Student: The target is the tRNA threonylcarbamoyladenosine biosynthesis protein TsaE, from Pseudomonadota.

Target sequence: MVHSPDVTAVFSLPDEAATQLLGETLAPLLQPGLVIFLEGDLGAGKTTLSRAMIRALGHRGSVKSPTYSLVEVYVISSLYLYHFDFYRFESPEEFFDAGFDEYFNDSAICLVEWPERAQGCLPPPDLRLRLHHAGLGRILEAVADTPQGQACLNALIPAMGADNSSDTPAPR

Starting nanobody, numbered sequentially along the chain: EVQLQASGGGLVQAGGSLRLSCAASRSDDEIVYWGWYRQAPGKQRELVASIMDDGSTYYPDSVKGRFAISRDNAENTVYLQMNSLKPEDTAVYYCNTVDENFRQFWGQGTQVTVSS

The two are predicted to dock like this:
């Protein structure tokens, strides 16, 4: 088996509309079975990004924060999407007692906010999206850890290339 | 407007260490993100370390514990300390920045070759 290096990209997100656009652009590239970690401090845009993806996949109702339940479930046609927020997560026992390990399966997409709070309980991600505050905007560092995550990120990079990622040519 | 000069590459034996540096030219806009990337021939470019203006850092698992990124704000320079080098670390290493106006800049690469 050939081990590939991680695929990475940095996206400049000057405002909330740019964060929403990235989520809308990424959503159609997702496949069932993907695990996506959303990392960053409070207010960094994780929920804005999650909401944009959920709506772009076809969800028409409100997108509620999973603050109390740790998870919100969306069924969009035949696709299951689980939106986790582990900010208030207290113990590994809570994870397994709730059966959250079963939510990570080949038929579902998992969007996981605050994955570091559930370290040790979660499967490895296919894609990590790390959001950082930068003045009024954000910088998003994307790392694809698996071939499935790499396929998503490789498609996302050119799709975003006209907007805010091309001030200087990348190395040859 | 930012020009980046990466240096410090070279040939090193497996298990050795190198320190890369990347100096950014003076600009009116402050840099809020520094990244080190590497690319071996025929391979995709990959991130090996990054640091934000708030000091937060990131390392992929392939280099975590072996590589360390740091900044010298006075010299407008970022460093990559590479320890316990392996042949698979052989690549051209590039630095990358994003400024406060969200413009992205890339430096010319510096070759790192790790022999067994």
């Amino acid at each position: 088996m050939v081990h590939s290096p991680d695929v990475t990209a940095v996206f400049s997100l000057p405002d909330e509309a740019a964060t929403q656009l990235l989520g809308e652009t990424l959503a159609p590239l997702l496949q069932p079975g993907l695990v996506i970690f959303l990392e960053g401090d409070l207010g960094a845009g994780k929920t804005t990004l999650s909401r944009a993806m959920i709506r772009a996949l076809g969800h028409r109702g409100s997108v509620k924060s999973p603050t109390y339940s740790l998870v919100e479930v969306y069924v969009i046609s035949s696709l299951y999407l689980y939106h986790f927020d582990f900010y208030r997560f207290e113990s590994p026992e809570e994870f397994f007692d709730a059966g959250f390990d079963e939510y990570f399966n080949d038929s579902a997409i998992c969007l996981v906010e605050w994955p570091e709070r559930a370290q040790g309980c979660l499967p490895p991600p296919d894609l990590r999206l790390r959001l950082h505050h930068a003045g009024l905007g954000r910088i998003l560092e994307a790392v694809a850890d698996t071939p499935q995550g790499q396929a998503c990120l490789n498609a996302l990079i050119p799709a975003m290339g006209a907007d805010n990622s091309s001030d200087t040519p990348a190395p040859r | 407007e930012v020009q980046l000069q990466a240096s410090g590459g070279g040939l090193v034996q497996a298990g050795g260490s190198l320190r890369l540096s990347c100096a950014a030219s003076r600009s009116d806009d402050e840099i809020v993100y520094w990244g080190w990337y590497r690319q071996a021939p025929g391979k995709q470019r990959e991130l090996v370390a990054s640091i934000m203006d708030d000091g937060s850092t990131y390392y992929p698992d392939s280099v975590k514990g072996r590589f360390a990124i740091s900044r010298d704000n006075a010299e407008n320079t970022v460093y990559l300390q590479m320890n316990s080098l392996k042949p698979e670390d052989t690549a051209v290493y590039y630095c990358n920045t994003v400024d406060e106006n969200f413009r992205q800049f890339w430096g010319q690469g510096t070759q790192v070759t790790v022999s067994s």

Tutor: All structures and outcomes here are computed predictions, untested by experiment.

Student: Binder T57 in CDR2 grazes target R130, and Q104 in CDR3 hydrogen-bonds to the backbone of target V10. Could T57K with Q104W give a tighter predicted hold?

Tutor: No, a looser hold is predicted. The variant cannot be placed reliably, and either substitution could be responsible. The starting design remains our template, the best design so far.

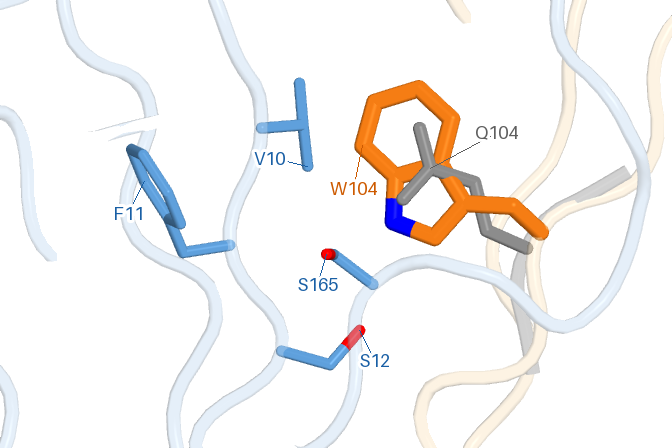
Q104W is overlaid on the template's pose near target V10, F11 and S12, with the old side chain gray, the new one orange and target residues blue. Here and below, any dashes link polar atoms that lie close in one sampled model; the description keeps to bonds found in a majority of the models.

Student: Binder Y58 in CDR2 rests against target R130 and V143. How does Y58R affect the modelled bound state?

Tutor: It is destabilised in the prediction, with no dependable binding arrangement. A positive charge beside target R130 may be repelled.

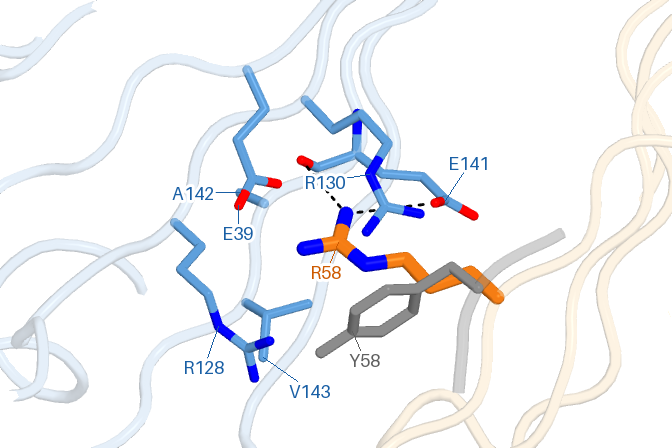
Y58R is shown with target R128, R130, E141 and V143.

Student: Binder Y33 in CDR1 touches target V10, I139 and E141, hydrogen-bonding to the last. Does Y33K, together with Y58L beside target R130 and V143, weaken predicted binding?

Tutor: Yes, it does, and no clear placement emerges. Removing both rings probably sacrifices packing, though their effects cannot be separated.

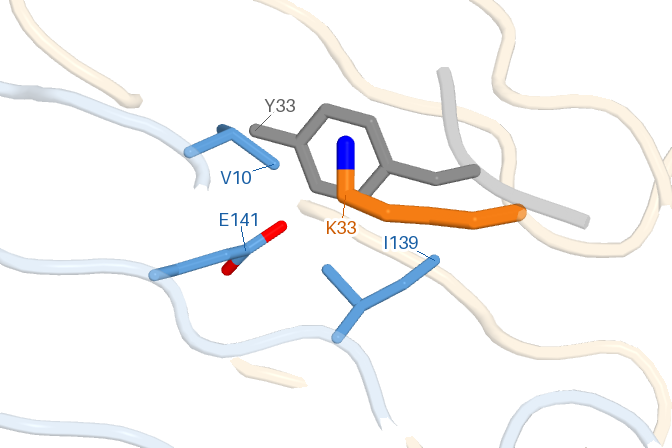
Y33K is shown with target V10, I139 and E141.

Student: Binder M52 in CDR2 lies against target H132 and I139, and V98 in CDR3 also meets I139. Would you expect M52F with V98I to loosen the hold?

Tutor: No, the predicted hold tightens greatly, and this becomes the template. F52 keeps the same partners, while I98 reaches target V10 as well as I139. Binder S56 and T57 gain hydrogen bonds to target H132 and R130, although binder Y33 loses some packing and Q44 loses its bond to target N154. The larger hydrophobic side chains plausibly fit the target's strands more snugly, but neither earns the credit alone.

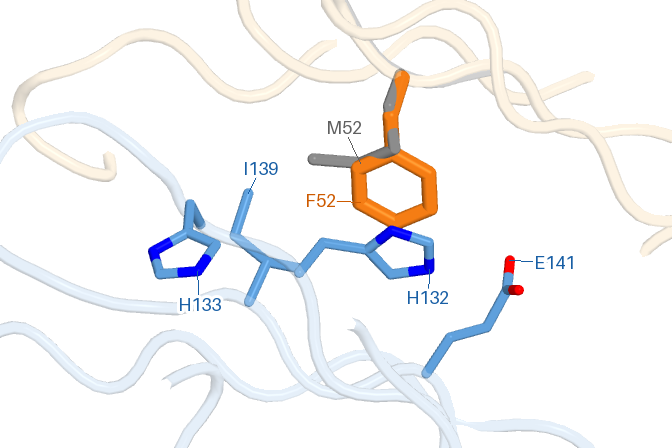
M52F is shown with target H132, I139 and E141.

Student: Binder I98 now touches target V10 and I139, while F102 in CDR3 covers target S12, P14, A134, G137 and I139. Would I98L with F102V likely compromise the modelled hold?

Tutor: Yes, it likely would. L98 retains its partners, but V102 contacts only target S12, including through a backbone hydrogen bond. Valine seems too small to span that patch, though leucine may also contribute.

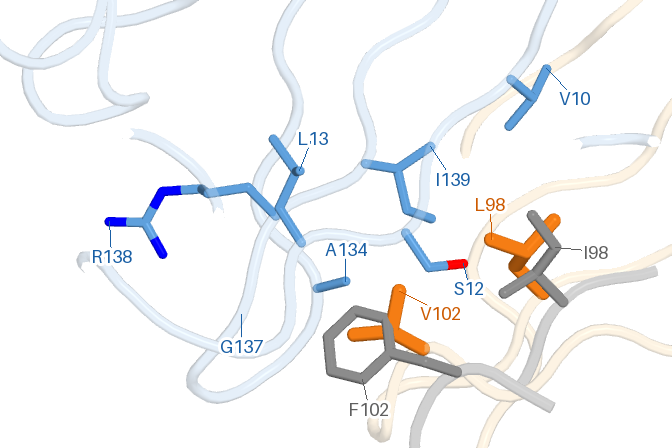
F102V and I98L are shown with target V10, S12, A134, G137 and I139.

Student: In this template, binder Y58 sits against target R130, E141 and V143. Can the Y58N variant out-bind the template in the predictions?

Tutor: No, it roughly ties, so the template stays. N58 hydrogen-bonds to target E141, perhaps offsetting the lost ring packing. Binder T57 also loses its backbone bond to target R130.

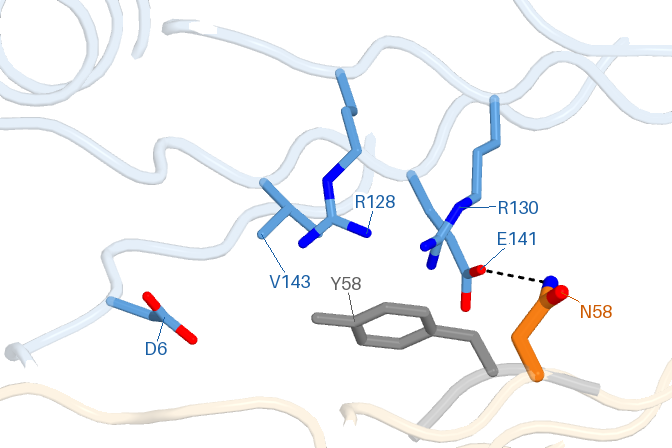
Y58N is shown with target R128, R130, E141 and V143.

Student: Binder S50 in CDR2 hydrogen-bonds to target E141. Could S50Q give a tighter computed hold?

Tutor: No, a far looser one is predicted, without a convincing bound arrangement. Glutamine can also donate hydrogen bonds, but may be too long for this spot.

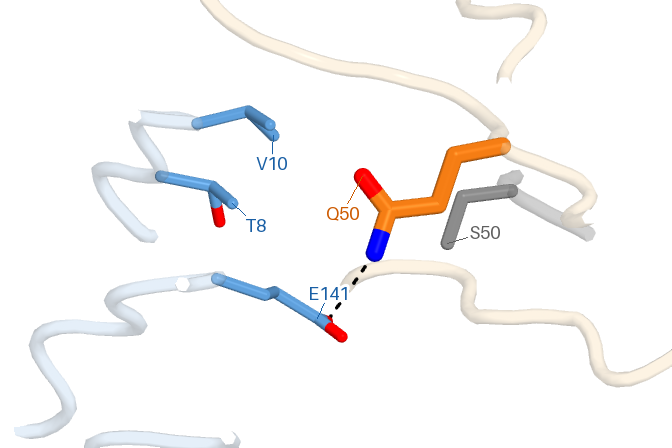
S50Q is shown with target T8, V10 and E141.

Student: Returning to binder I98, against target V10 and I139, how would you characterise the impact of I98L alone?

Tutor: The modelled bound state is strongly destabilised, and the binder's position is uncertain. Isoleucine's branching near the backbone may fit better than leucine's. Leucine could therefore account for the earlier loss with F102V, though the contacts do not explain why that pair suffers less.

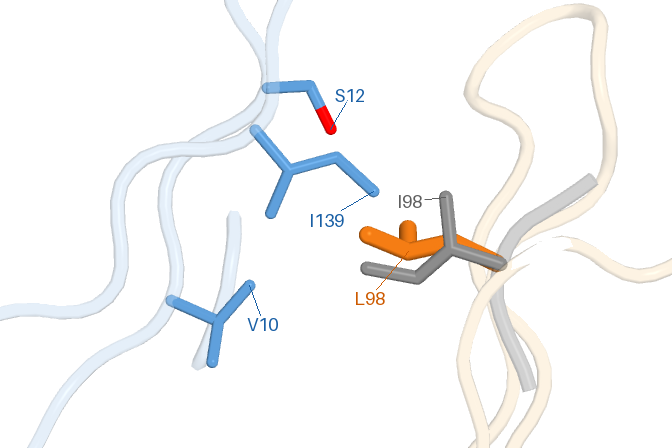
I98L is shown with target V10, S12 and I139.

Student: Binder F52 touches target H132 and I139, and T57 bonds through its backbone to target R130. Does F52Y with T57D weaken predicted binding?

Tutor: Yes, it does. Y52 keeps its partners and adds a hydrogen bond to target E141, while D57 makes no lasting contact. The cost might come from burying the hydroxyl or from the aspartate; an added hydrogen bond guarantees nothing.

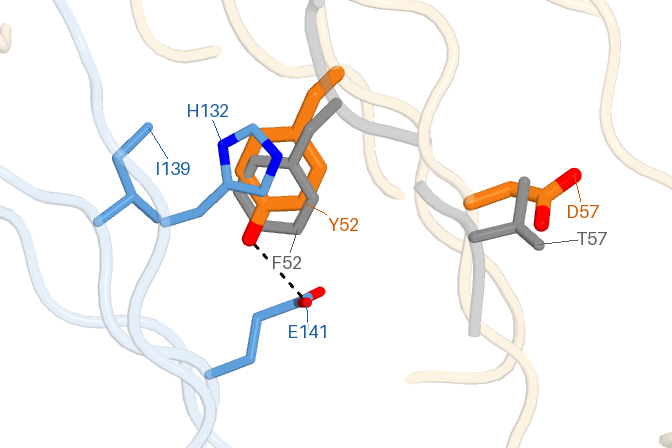
F52Y and T57D are shown with target H132, I139 and E141.

Student: Binder V32 in CDR1 only brushes target A134 and I139, and S50 bonds to target E141. Would you expect V32S with S50R to loosen the hold?

Tutor: Yes, the predicted hold loosens sharply, leaving no trustworthy placement. Arginine looks attractive beside a glutamate but, like glutamine, may crowd the site. V32S could share the blame.

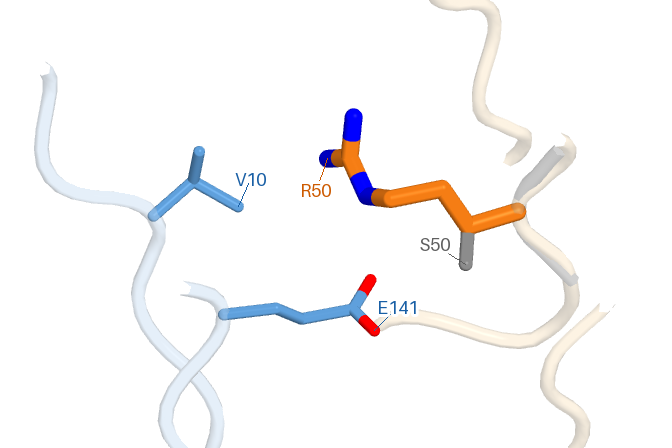
S50R is overlaid on the template's pose near target V10 and E141.

Student: Binder D29 in CDR1 has no persistent target contact. Would D29F with V32F, at the edge of target A134 and I139, likely compromise the hold?

Tutor: Unlikely; the hold is predicted to tighten, and both substitutions join the template. F32 settles against target A134, G135 and I139, while F29 still lacks a steady partner. That suggests F32 fills unused space, although no variant isolates it. Binder framework residues R45 and W106 also pick up target P171 and A170, while binder S56 and T57 lose their hydrogen bonds.

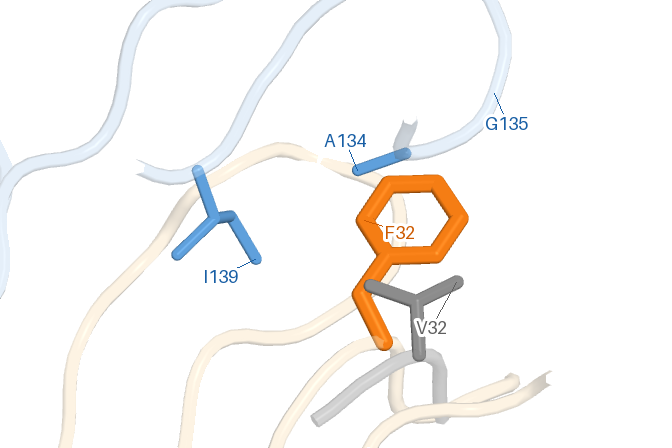
V32F is shown with target A134, G135 and I139.

Student: In the binder's CDR3, N96 skims target V10, and F102 lies over target S12, P14, A134 and G137. Can the variant with N96W and F102Y out-bind the template in the predictions?

Tutor: No, it falls far short, with no well-defined complex. Tryptophan may be too bulky, or tyrosine's hydroxyl poorly accommodated; the pair cannot tell us which.

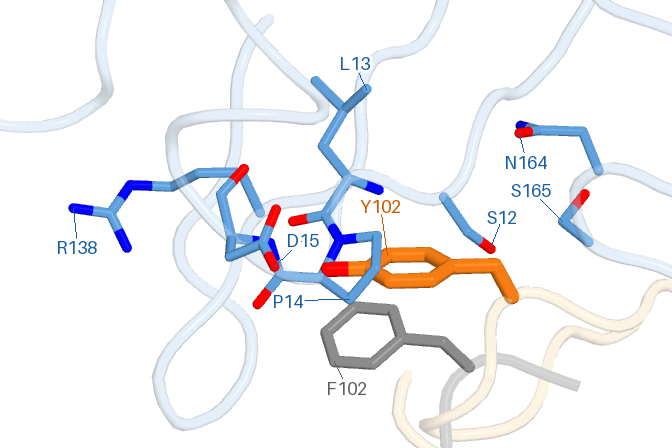
F102Y is overlaid on the template's pose near target S12, L13 and P14.

Student: Binder D28 in CDR1 has no regular partner on the target. Could D28S give a tighter predicted hold?

Tutor: No, the predicted hold stays similar, and the template keeps D28. Serine makes no sustained contact either, which probably explains the indifference.

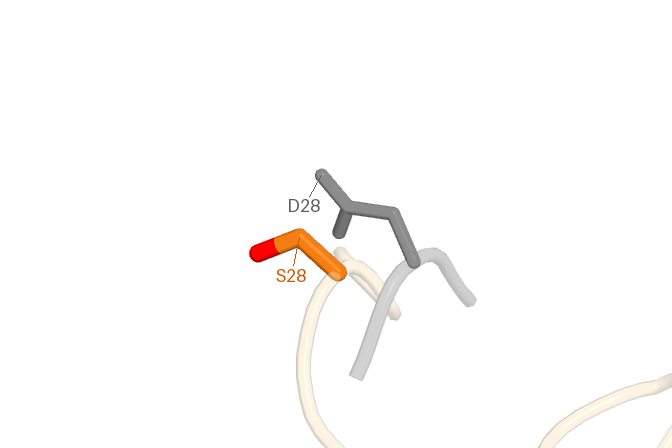
D28S is shown with no target residue close enough to draw.

Student: Binder Y58 now leans on target R130 and hydrogen-bonds to target R128. What impact does Y58N have on this template's bound state?

Tutor: The modelled bound state is stabilised, making this the template. N58 bonds to target E141 as before, but now also touches R130. Binder S56 regains its bond to target H132, and F102 adds a backbone bond to target S12 and contact with L13. The intervening CDR1 substitutions may seat the binder differently, so a neutral substitution can be worth revisiting.

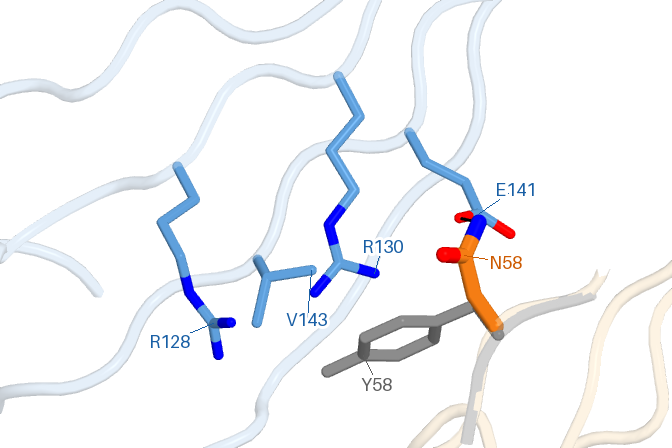
Y58N is shown with target R128, R130, E141 and V143.

Student: Binder S50 still hydrogen-bonds to target E141. Does S50T weaken predicted binding?

Tutor: Yes, greatly. T50 keeps the bond, but binder Y33 loses both its hydrogen bond and its packing with target E141, and binder Q44 loses its bond to target N154. Even an extra methyl group appears to disturb this closely fitted cluster.

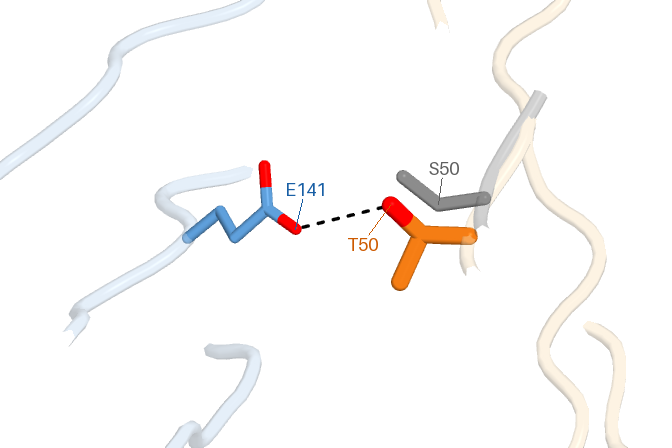
S50T is shown with target E141.

Student: Which design comes out best overall?

Tutor: The one carrying D29F, V32F, M52F, Y58N and V98I. It is predicted to bind far better than the start, with a confidently modelled interface.

Final sequence: EVQLQASGGGLVQAGGSLRLSCAASRSDFEIFYWGWYRQAPGKQRELVASIFDDGSTNYPDSVKGRFAISRDNAENTVYLQMNSLKPEDTAVYYCNTIDENFRQFWGQGTQVTVSS

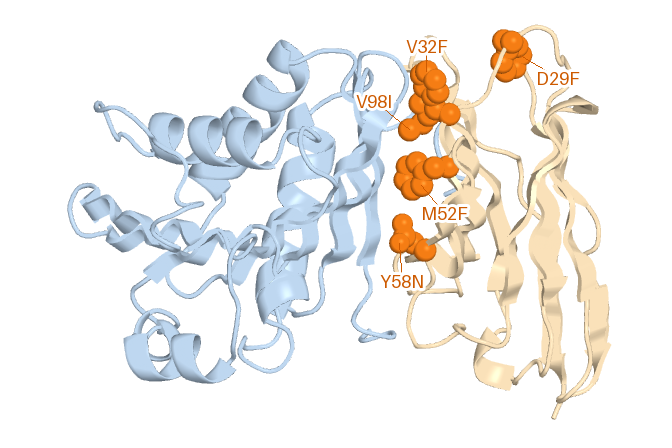
The final complex has the target in pale blue, the binder in pale orange and side chains differing from the start as orange spheres.

Student: What does this target want from a binder?

Tutor: The predictions favor hydrophobic cover over its strands and adjoining loops: binder I98 on target V10 and I139, F52 on target H132 and I139, F32 on target A134 and G135, and F102 across target S12 to P14, A134 and G137. Around target E141, they favor neutral hydrogen-bond donors on the binder: tyrosine at 33, the small serine at 50 and, with the CDR1 phenylalanines present, asparagine at 58.

They argue against enlarging binder S50, or placing leucine at 98 or arginine at 58. Replacing binder Y33 or F102 also looks risky, though that evidence comes only from paired substitutions.